# An antibody Fv against an actinomycete DUF427 protein

## The starting interface

The target was a DUF427 domain-containing protein from Actinomycetes, possibly just one domain of it.

Target sequence: MDALRSHRHVRIELDDVLLAETECPVLLFETGLPTRYYIDRTDIDFSHLKPSPTQTICPYKGITSGYWSVEIGERLHPDLAWTYRHPTISVVEIAGMVAFYNEKLDIYVDQALLSRPSTHFG

Starting Fv: VH: QVQLVESGGGVVQPGRSLRLSCAASGFTVSDHDMHWVRQAPGKGLEWVALIDYDGDNKYYADSVKGRFTISRDNSKNTVYLQVNTLRAEDTALYYCARRYRSKLRRRPREDSYWGQGTLVTVSS VL: QSVLTQPPSVSAAPGQMVTISCSGSSSDIEKLWISWYQHLPGTAPKLLIYDNKKRASGIPDRFSGSKSGTSVTLGITGLQTGDEADYYCGTFLYSEKRLVFGGGTKLTVL

Modelled complex:
């Protein structure tokens, strides 16, 4: 499991609505999972994000300190984003940053749309 | 109020050098990507150089690589373009521009501020 | 890399509507976020449209952007003599870290 600070351009959309855009993501590479793109909160449009009580535990990252659903118009897409305020020391680079499920939204990296991966998260 | 003021242009002979300056007010240059863009007489806009907000990474158009150097002095809130080995085709009005804050890429952060330009004339 | 292509000139009478196209040399223009700039003689260039169709702050709604397939278009309705200017499409290529402009379109209001 490696965290990499990057200068790649990352843009995240759902249903053509911009949710996040950055040139300084942290890329988290985890065995058996797609690369997760952690984004500084200042690069996120929280007007579409609704807090959720969901909490998950990862033995390697720690306990999530927040989850968000995404609301677009009248549709609510549950639990699409998360954060770790206090991750384990091995991944301190992601502290307080927000990641989104690649499986359920559109991620562009350097203007190339990523294929949505198939995982047990959907 | 955001303002960009270019200076340092003039009439010079081919092979000479100039240093162009872009003094910024109303914002901090080290928080943004800063560009130089030029327009030759009767021609369109041509991007010249970029200095990014993070780590002072610098990028140049192929037409100026090896001859031009972009830099900044954060204590003076100023961006520079050192234009060396000038050629007739470098004759242009040189604009300094801020295109989006690299740290904020959302509404109302969508902006593009340009100065009025400084004229470089290369004549033999 | 993709080259942005614009018509060299367009013209229309006051009060009419005009469109200006911007196209790439390949199908990759569908993946680009295009900005439009107005350049009035003797002034600094001014951002009109970003992200293909979003108006910059303070830009009246008679300026519009649209994207259809491989074409991105600036539309101007209710033409005024003060709209006479050069118009540029542009985009930032993030993999190359460079800004690219189209060749520009001179709008004449007759």
């Amino acid at each position: 499991m490696d965290a990499l600070r990057s200068h790649r351009h990352v843009r995240i959309e759902l249903d053509d609505v911009l949710l996040a855009e950055t040139e300084c993501p942290v890329l988290l590479f985890e065995t058996g999972l797609p690369t997760r793109y952690y984004i500084d909160r200042t690069d996120i449009d929280f007007s579409h994000l609704k807090p959720s009580p969901t909490q998950t535990i990862c033995p390697y990252k720690g306990i999530t300190s927040g989850y968000w659903s995404v609301e677009i118009g009248e549709r609510l897409h549950p639990d699409l984003a998360w954060t770790y305020r206090h991750p384990t020391i091995s991944v301190v680079e992601i502290a307080g940053m927000v990641a989104f499920y690649n499986e359920k939204l559109d991620i562009y990296v350097d203007q190339a749309l990523l294929s949505r991966p198939s995982t047990h998260f959907g | 109020q955001v303002q960009l003021v270019e200076s340092g242009g003039g009439v010079v002979q081919p092979g000479r050098s100039l240093r162009l300056s872009c003094a910024a007010s109303g914002f901090t240059v080290s928080d943004h990507d800063m560009h130089w863009v030029r327009q030759a007489p009767g021609k369109g806009l041509e991007w010249v150089a970029l200095i990014d907000y993070d780590g002072d990474n610098k990028y140049y158009a192929d037409s100026v690589k090896g001859r031009f150097t972009i830099s900044r002095d954060n204590s003076k809130n100023t961006v520079y373009l050192q234009v060396n080995t000038l050629r007739a085709e470098d004759t242009a009005l040189y604009y300094c521009a801020r295109r989006y804050r690299s740290k904020l890429r959302r509404r109302p952060r969508e902006d593009s501020y340009w100065g009025q330009g400084t004229l470089v004339t290369v004549s033999s | 890399q993709s080259v942005l292509t614009q018509p060299p000139s367009v013209s229309a009478a006051p009060g009419q509507m005009v469109t200006i196209s911007c196209s790439g040399s390949s199908s990759d223009i569908e993946k680009l976020w295009i900005s439009w700039y107005q350049h009035l003689p003797g002034t600094a260039p001014k951002l009109l449209i970003y992200d293909n169709k979003k108006r910059a702050s303070g830009i009246p709604d008679r300026f519009s952007g649209s994207k259809s397939g491989t074409s991105v278009t600036l539309g101007i309705t209710g033409l005024q003599t003060g709209d006479e200017a050069d118009y540029y499409c542009g985009t930032f290529l993030y993999s190359e870290k460079r800004l690219v402009f189209g060749g520009g379109t001179k709008l004449t209001v007759l």

Every verdict on binding, like every structure, came from computation rather than measurement. H: and L: mark the binder's heavy and light chains, and unprefixed residues are the target's. Numbering is sequential along each chain.

The heavy chain initially made salt bridges from H:Arg106 to Asp45 and from H:Arg109 to Glu21, while H:Asp54 hydrogen-bonded to His7. On the light chain, L:Trp33 rested against Arg11, Tyr108 and Gln111, and L:Tyr94 against His9, Glu23 and Gln111. L:Phe92 and L:Tyr94 formed backbone hydrogen bonds to Gln111. L:Lys97 paired with Glu23 and L:Asp51 with Arg11, which also had the like charge of L:Lys54 nearby.

## Heavy-chain charges

Modeling suggested that, upon H:D54M + H:K103E, the binder lost affinity for the target. H:Asp54 had touched and hydrogen-bonded to His7, whereas H:Lys103 had no steady partner. The mutant could not be placed with confidence, so neither the missing hydrogen bond nor the reversed charge could be singled out.

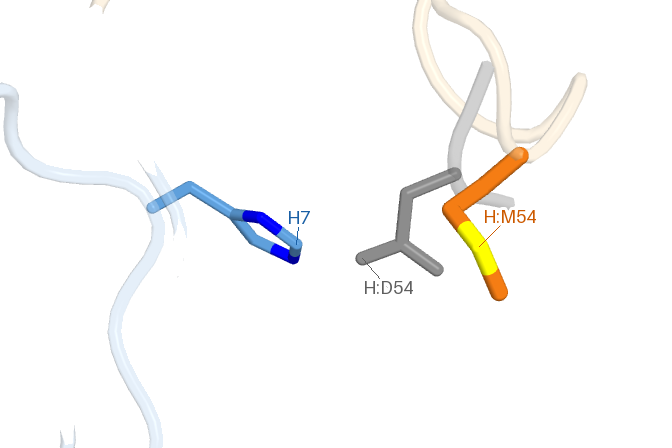
H:D54M near His7, with the mutant laid onto the earlier pose, the old side chain gray, the new one orange and the target's residues blue. Each close-up shows one of several predicted models, with close polar atoms joined by dashes; the text follows the consensus of the predictions, so the two can differ.

The way I read the prediction, H:D33R was a gain for binding. The CDR-H1 aspartate had made no steady contact, but arginine formed a salt bridge with Glu23, plausibly because it offered both reach and the opposite charge. The pose shifted: H:Arg101 replaced H:Arg109 as the partner of Glu21, coming near Arg11 as it did so, and H:Lys103 settled against Thr42. This mutant became the running best.

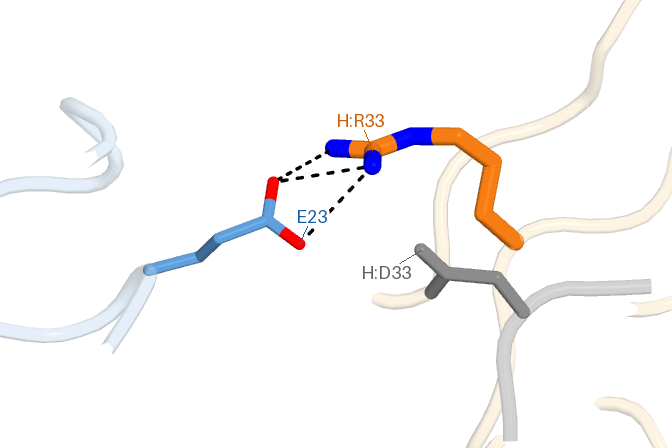
H:D33R and the target's Glu23.

## CDR-L3 and the loop around Asp110

In the L:Y94G mutant, predicted recognition of the target was far poorer than in the running best. Tyrosine had lain against His9, Glu23, Asp110 and Gln111, with a backbone hydrogen bond to the last. With glycine, no reliable pose emerged. Losing the ring probably removed a broad contact surface and may also have loosened the loop.

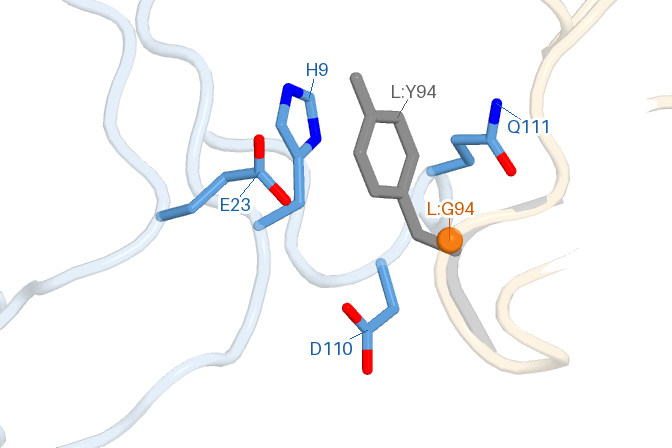
L:Y94G laid onto the earlier pose, with His9, Glu23, Asp110 and Gln111.

With L:S95Q on the binder, computed affinity decreased relative to the running best. Serine had fitted against Asp110, which the longer glutamine only grazed, suggesting that a small residue suited this spot. Elsewhere, H:Tyr53 gained contact with His7 and a hydrogen bond to Glu23, while H:Leu104 lost Glu21, Asp43 and its backbone bond with Thr42.

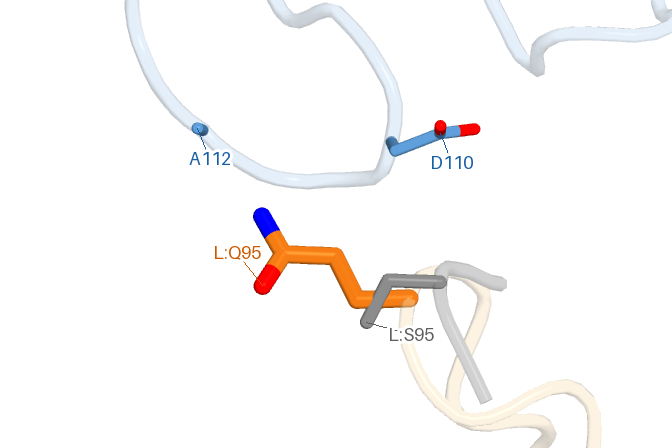
L:S95Q beside Asp110 and Ala112.

## CDR-H3 along the acidic face

Binding after H:L104I was predicted to be about the same. Leucine had lain across Leu18, Ala20, Glu21 and Asp43 through Asp45, its backbone bonded to that of Thr42. Isoleucine kept no steady contact, and H:Lys103 also left Thr42. The contacts did not explain why so much could go at no evident cost. Leucine was retained.

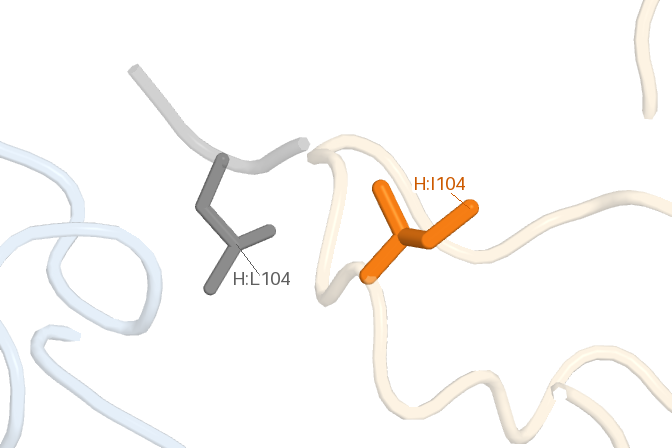
H:L104I, with the old binder laid onto the new pose and no target residue close enough to draw.

The models indicated that H:L104H lowered affinity for the target. Histidine only brushed Thr42, the pose shifted, and H:Lys103 again lost its hold there. Since isoleucine had been tolerated without leucine's contacts, I inferred that an aliphatic side chain might suit this loop position better than a polar ring.

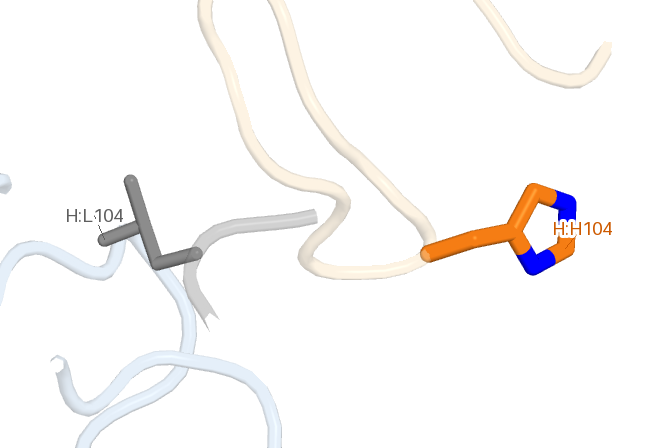
H:L104H, with the old binder laid onto the new pose and no target residue within drawing range.

As I see the prediction, H:R101K was essentially a non-event for binding. Arginine had bridged to Glu21 while sitting near Arg11; lysine made only glancing contact with Glu21 and Glu23. H:Lys103 and H:Leu104 lost Thr42, and the leucine lost Glu21 too. Keeping a positive charge near the glutamates may have been enough. Arginine stayed in the running best.

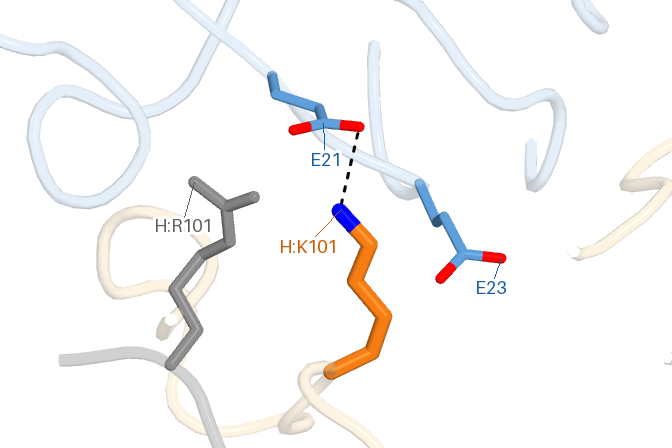
H:R101K near Glu21 and Glu23, with the old binder laid onto the new pose.

## CDR-L1 and CDR-H2

In the L:E30I mutant, modeled recognition improved over the running best. Neither glutamate nor isoleucine touched the target steadily, so the contacts offered no explanation. Shedding a negative charge might have helped against an acidic target, as might a change in the shape of CDR-L1. The mutation was carried forward.

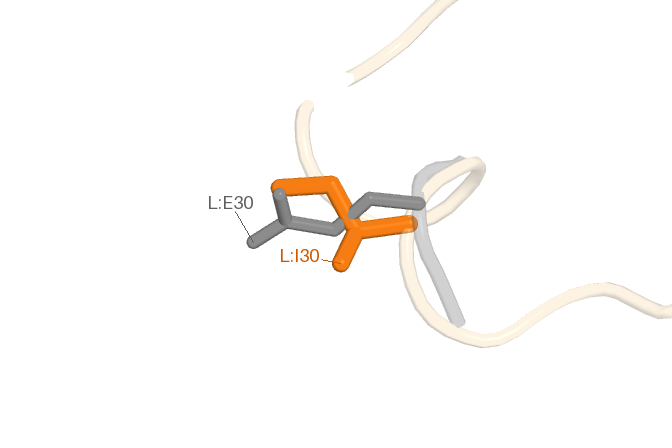
L:E30I, with no target residue near enough to show.

With H:Y53F + H:D54G on the binder, predicted affinity increased relative to the running best. Phenylalanine lay against Glu23, where tyrosine had made a hydrogen bond, and glycine gave up aspartate's hydrogen bond to His7. L:Tyr94 also picked up contact with Asp110. The old polar bonds thus appeared dispensable, though neither mutation could be credited alone. Both entered the running best.

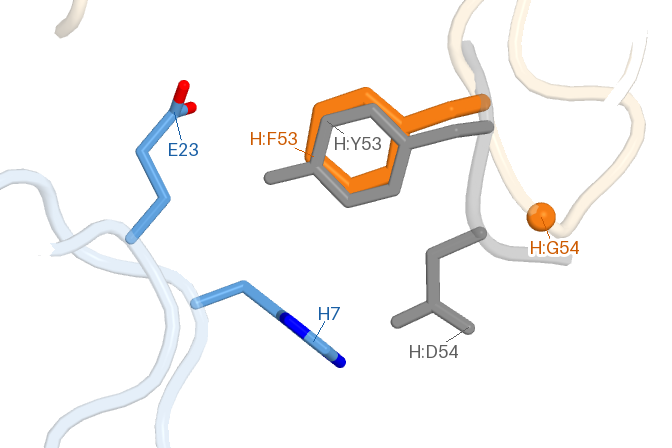
H:Y53F + H:D54G with His7 and Glu23.

## Around Glu21 and Thr42

Binding after H:R101T + L:L93I was predicted to be far weaker. Arginine's packing and salt bridge with Glu21 disappeared, and in a different pose threonine merely skimmed Leu18 and Asp45. L:Leu93 had scarcely touched Gln111, and its replacement scarcely touched Glu23. I suspected the lost charge, but the paired mutations left that open.

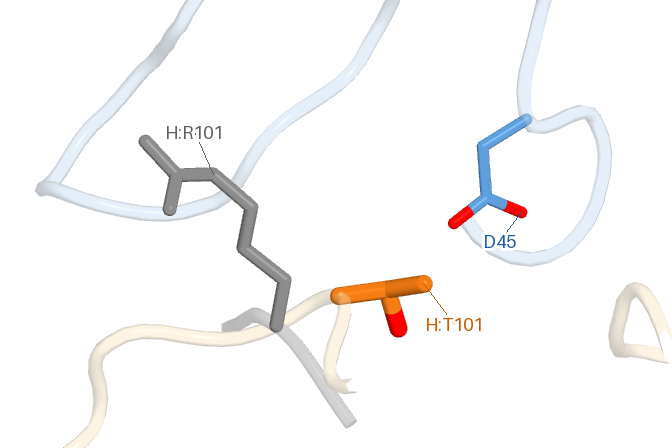
H:R101T near Asp45, with the old binder laid onto the new pose.

Modeling suggested that, upon H:R105V, the binder lost affinity. Arginine had rested against Arg41, Thr42 and Phe46, with backbone-to-backbone hydrogen bonds to Thr42 and Ile44. Valine hardly reached Thr42, and H:Leu104 lost Glu21. Although those bonds belonged to the main chain, the long side chain probably helped hold it in position.

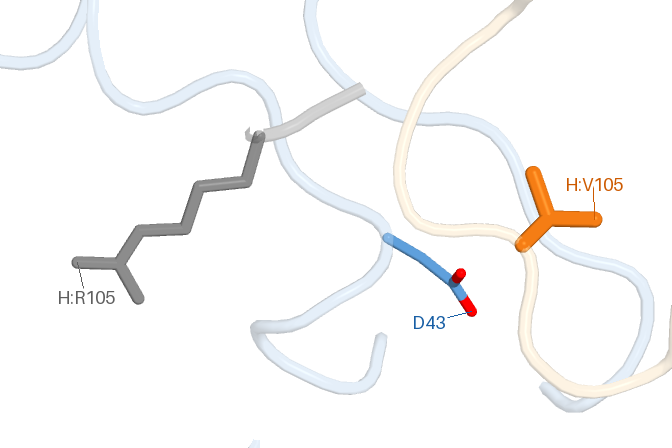
H:R105V near Asp43, with the old binder laid onto the new pose.

By my reading of the model, H:R101M was a large loss for binding. Methionine, long and flexible but uncharged, made no steady contact in place of the Glu21 salt bridge, and the Fv adopted a different pose. Set beside the tolerated lysine, this suggested that charge mattered more than length.

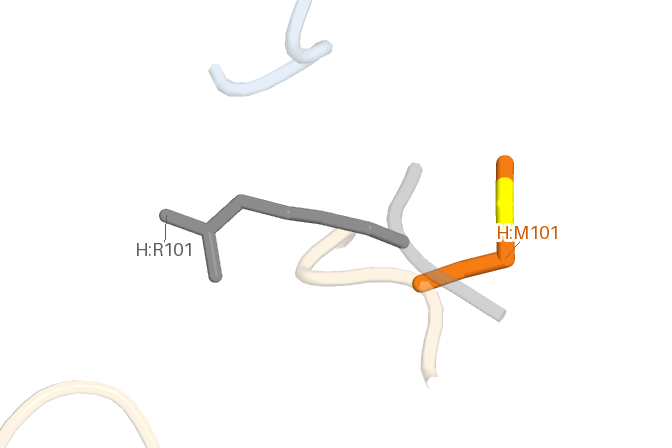
H:R101M, with the old binder laid onto the new pose and no target residue close enough to show.

In the H:R101Y mutant, computed recognition was much poorer than in the running best. Tyrosine lay against Glu23 instead of bridging to Glu21. As the pose shifted, H:Lys103 lost Thr42 and its salt bridge with Asp43, and H:Leu104 lost Glu21. Aromatic packing apparently could not stand in for the positive charge.

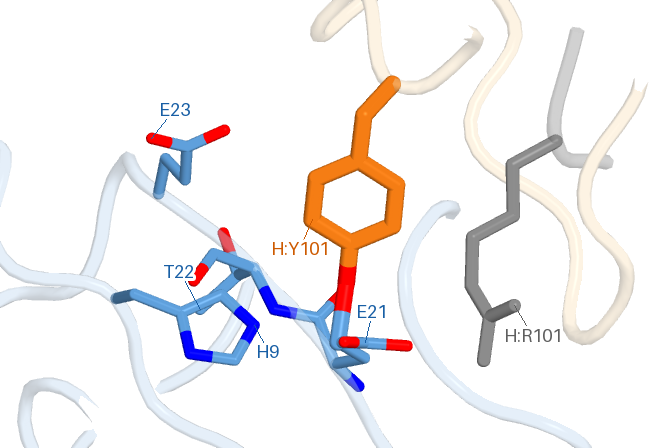
H:R101Y with His9, Glu21, Thr22 and Glu23, the old binder laid onto the new pose.

## The light chain at Arg11 and Gln111

With L:W33I + L:F92V on the binder, predicted affinity fell far below that of the running best. Tryptophan had spanned Arg11, Tyr108 and Gln111, but isoleucine reached only Arg11. Valine kept the backbone bond to Gln111. In the shifted pose, L:Ile30 met Gln111, L:Lys31 pressed against the like-charged Arg11, and H:Leu104 left Leu18 and Ala20. Either lost ring could have been responsible.

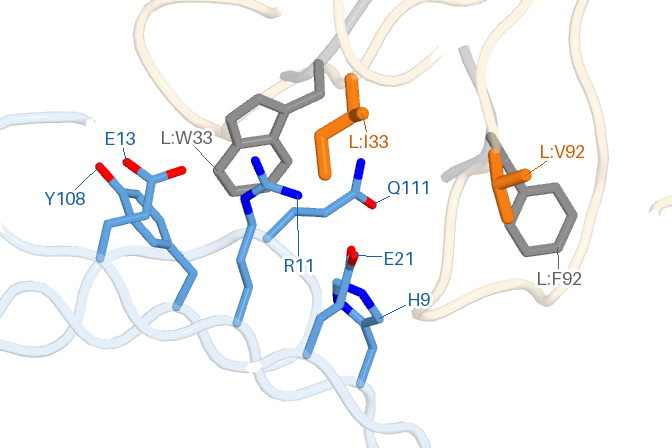
L:W33I + L:F92V with His9, Arg11, Glu13, Glu21, Tyr108 and Gln111.

Binding after L:F92L alone was expected to be far weaker. The backbone bond to Gln111 survived, H:Leu104 gained Asp43, and L:Asp51 came near the like-charged Glu21. These changes hardly explained so large a loss. The phenyl ring may have supported the binder's own loops, which would also fit the result with valine.

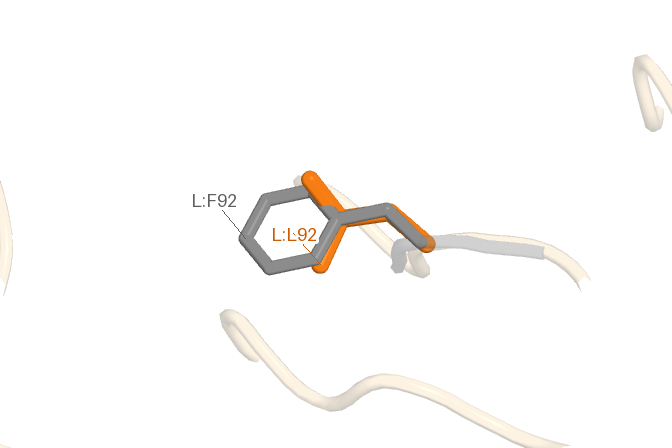
L:F92L, with no target residue close enough to draw.

## CDR-H3 opposite Glu21

The models indicated that H:R101L sharply reduced affinity. Leucine found no steady partner where arginine had engaged Glu21. The pose shifted, H:Lys103 lost Thr42 and Asp43, and H:Leu104 lost Leu18. As with the other uncharged replacements, the likely cause was the absence of a positive charge facing the glutamate.

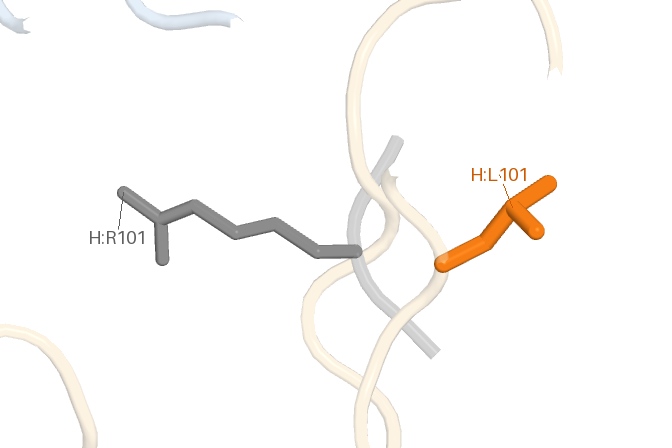
H:R101L, with the old binder laid onto the new pose and no target residue within drawing range.

## The resulting Fv

The best design overall carried H:D33R + H:Y53F + H:D54G + L:E30I. It was predicted to bind far better than the start, with a confidently modeled interface.

Its sequence: VH: QVQLVESGGGVVQPGRSLRLSCAASGFTVSDHRMHWVRQAPGKGLEWVALIDFGGDNKYYADSVKGRFTISRDNSKNTVYLQVNTLRAEDTALYYCARRYRSKLRRRPREDSYWGQGTLVTVSS VL: QSVLTQPPSVSAAPGQMVTISCSGSSSDIIKLWISWYQHLPGTAPKLLIYDNKKRASGIPDRFSGSKSGTSVTLGITGLQTGDEADYYCGTFLYSEKRLVFGGGTKLTVL

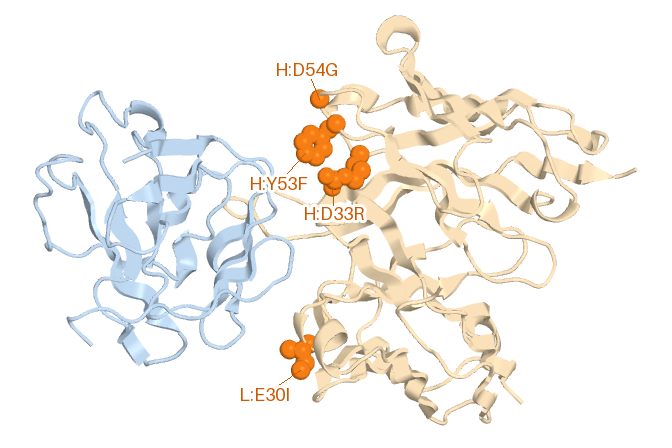
The whole final complex, with the target pale blue, the binder pale orange and side chains that differ from the start as orange spheres.

## What this target wanted

The predictions favored positive side chains facing the target's acidic residues: arginine at H:33 for Glu23, and arginine or lysine at H:101 near Glu21. H:Lys103 added a salt bridge to Asp43, though it was never tested alone. Further along CDR-H3, they favored an aliphatic residue at H:104 and arginine at H:105, its backbone paired with Thr42 and Ile44.

On the light chain, they favored tyrosine at L:94 across His9, Glu23, Asp110 and Gln111, phenylalanine at L:92, and serine over glutamine at L:95. L:Trp33 covered Arg11, Tyr108 and Gln111, but its own contribution was not isolated. Isoleucine at L:30 and the H:Phe53 and H:Gly54 pair were also preferred.

The changes to avoid, by these predictions, were an uncharged residue at H:101, histidine at H:104, valine at H:105 and the removal of the CDR-L3 aromatic rings, even where the only visible contact ran through the backbone.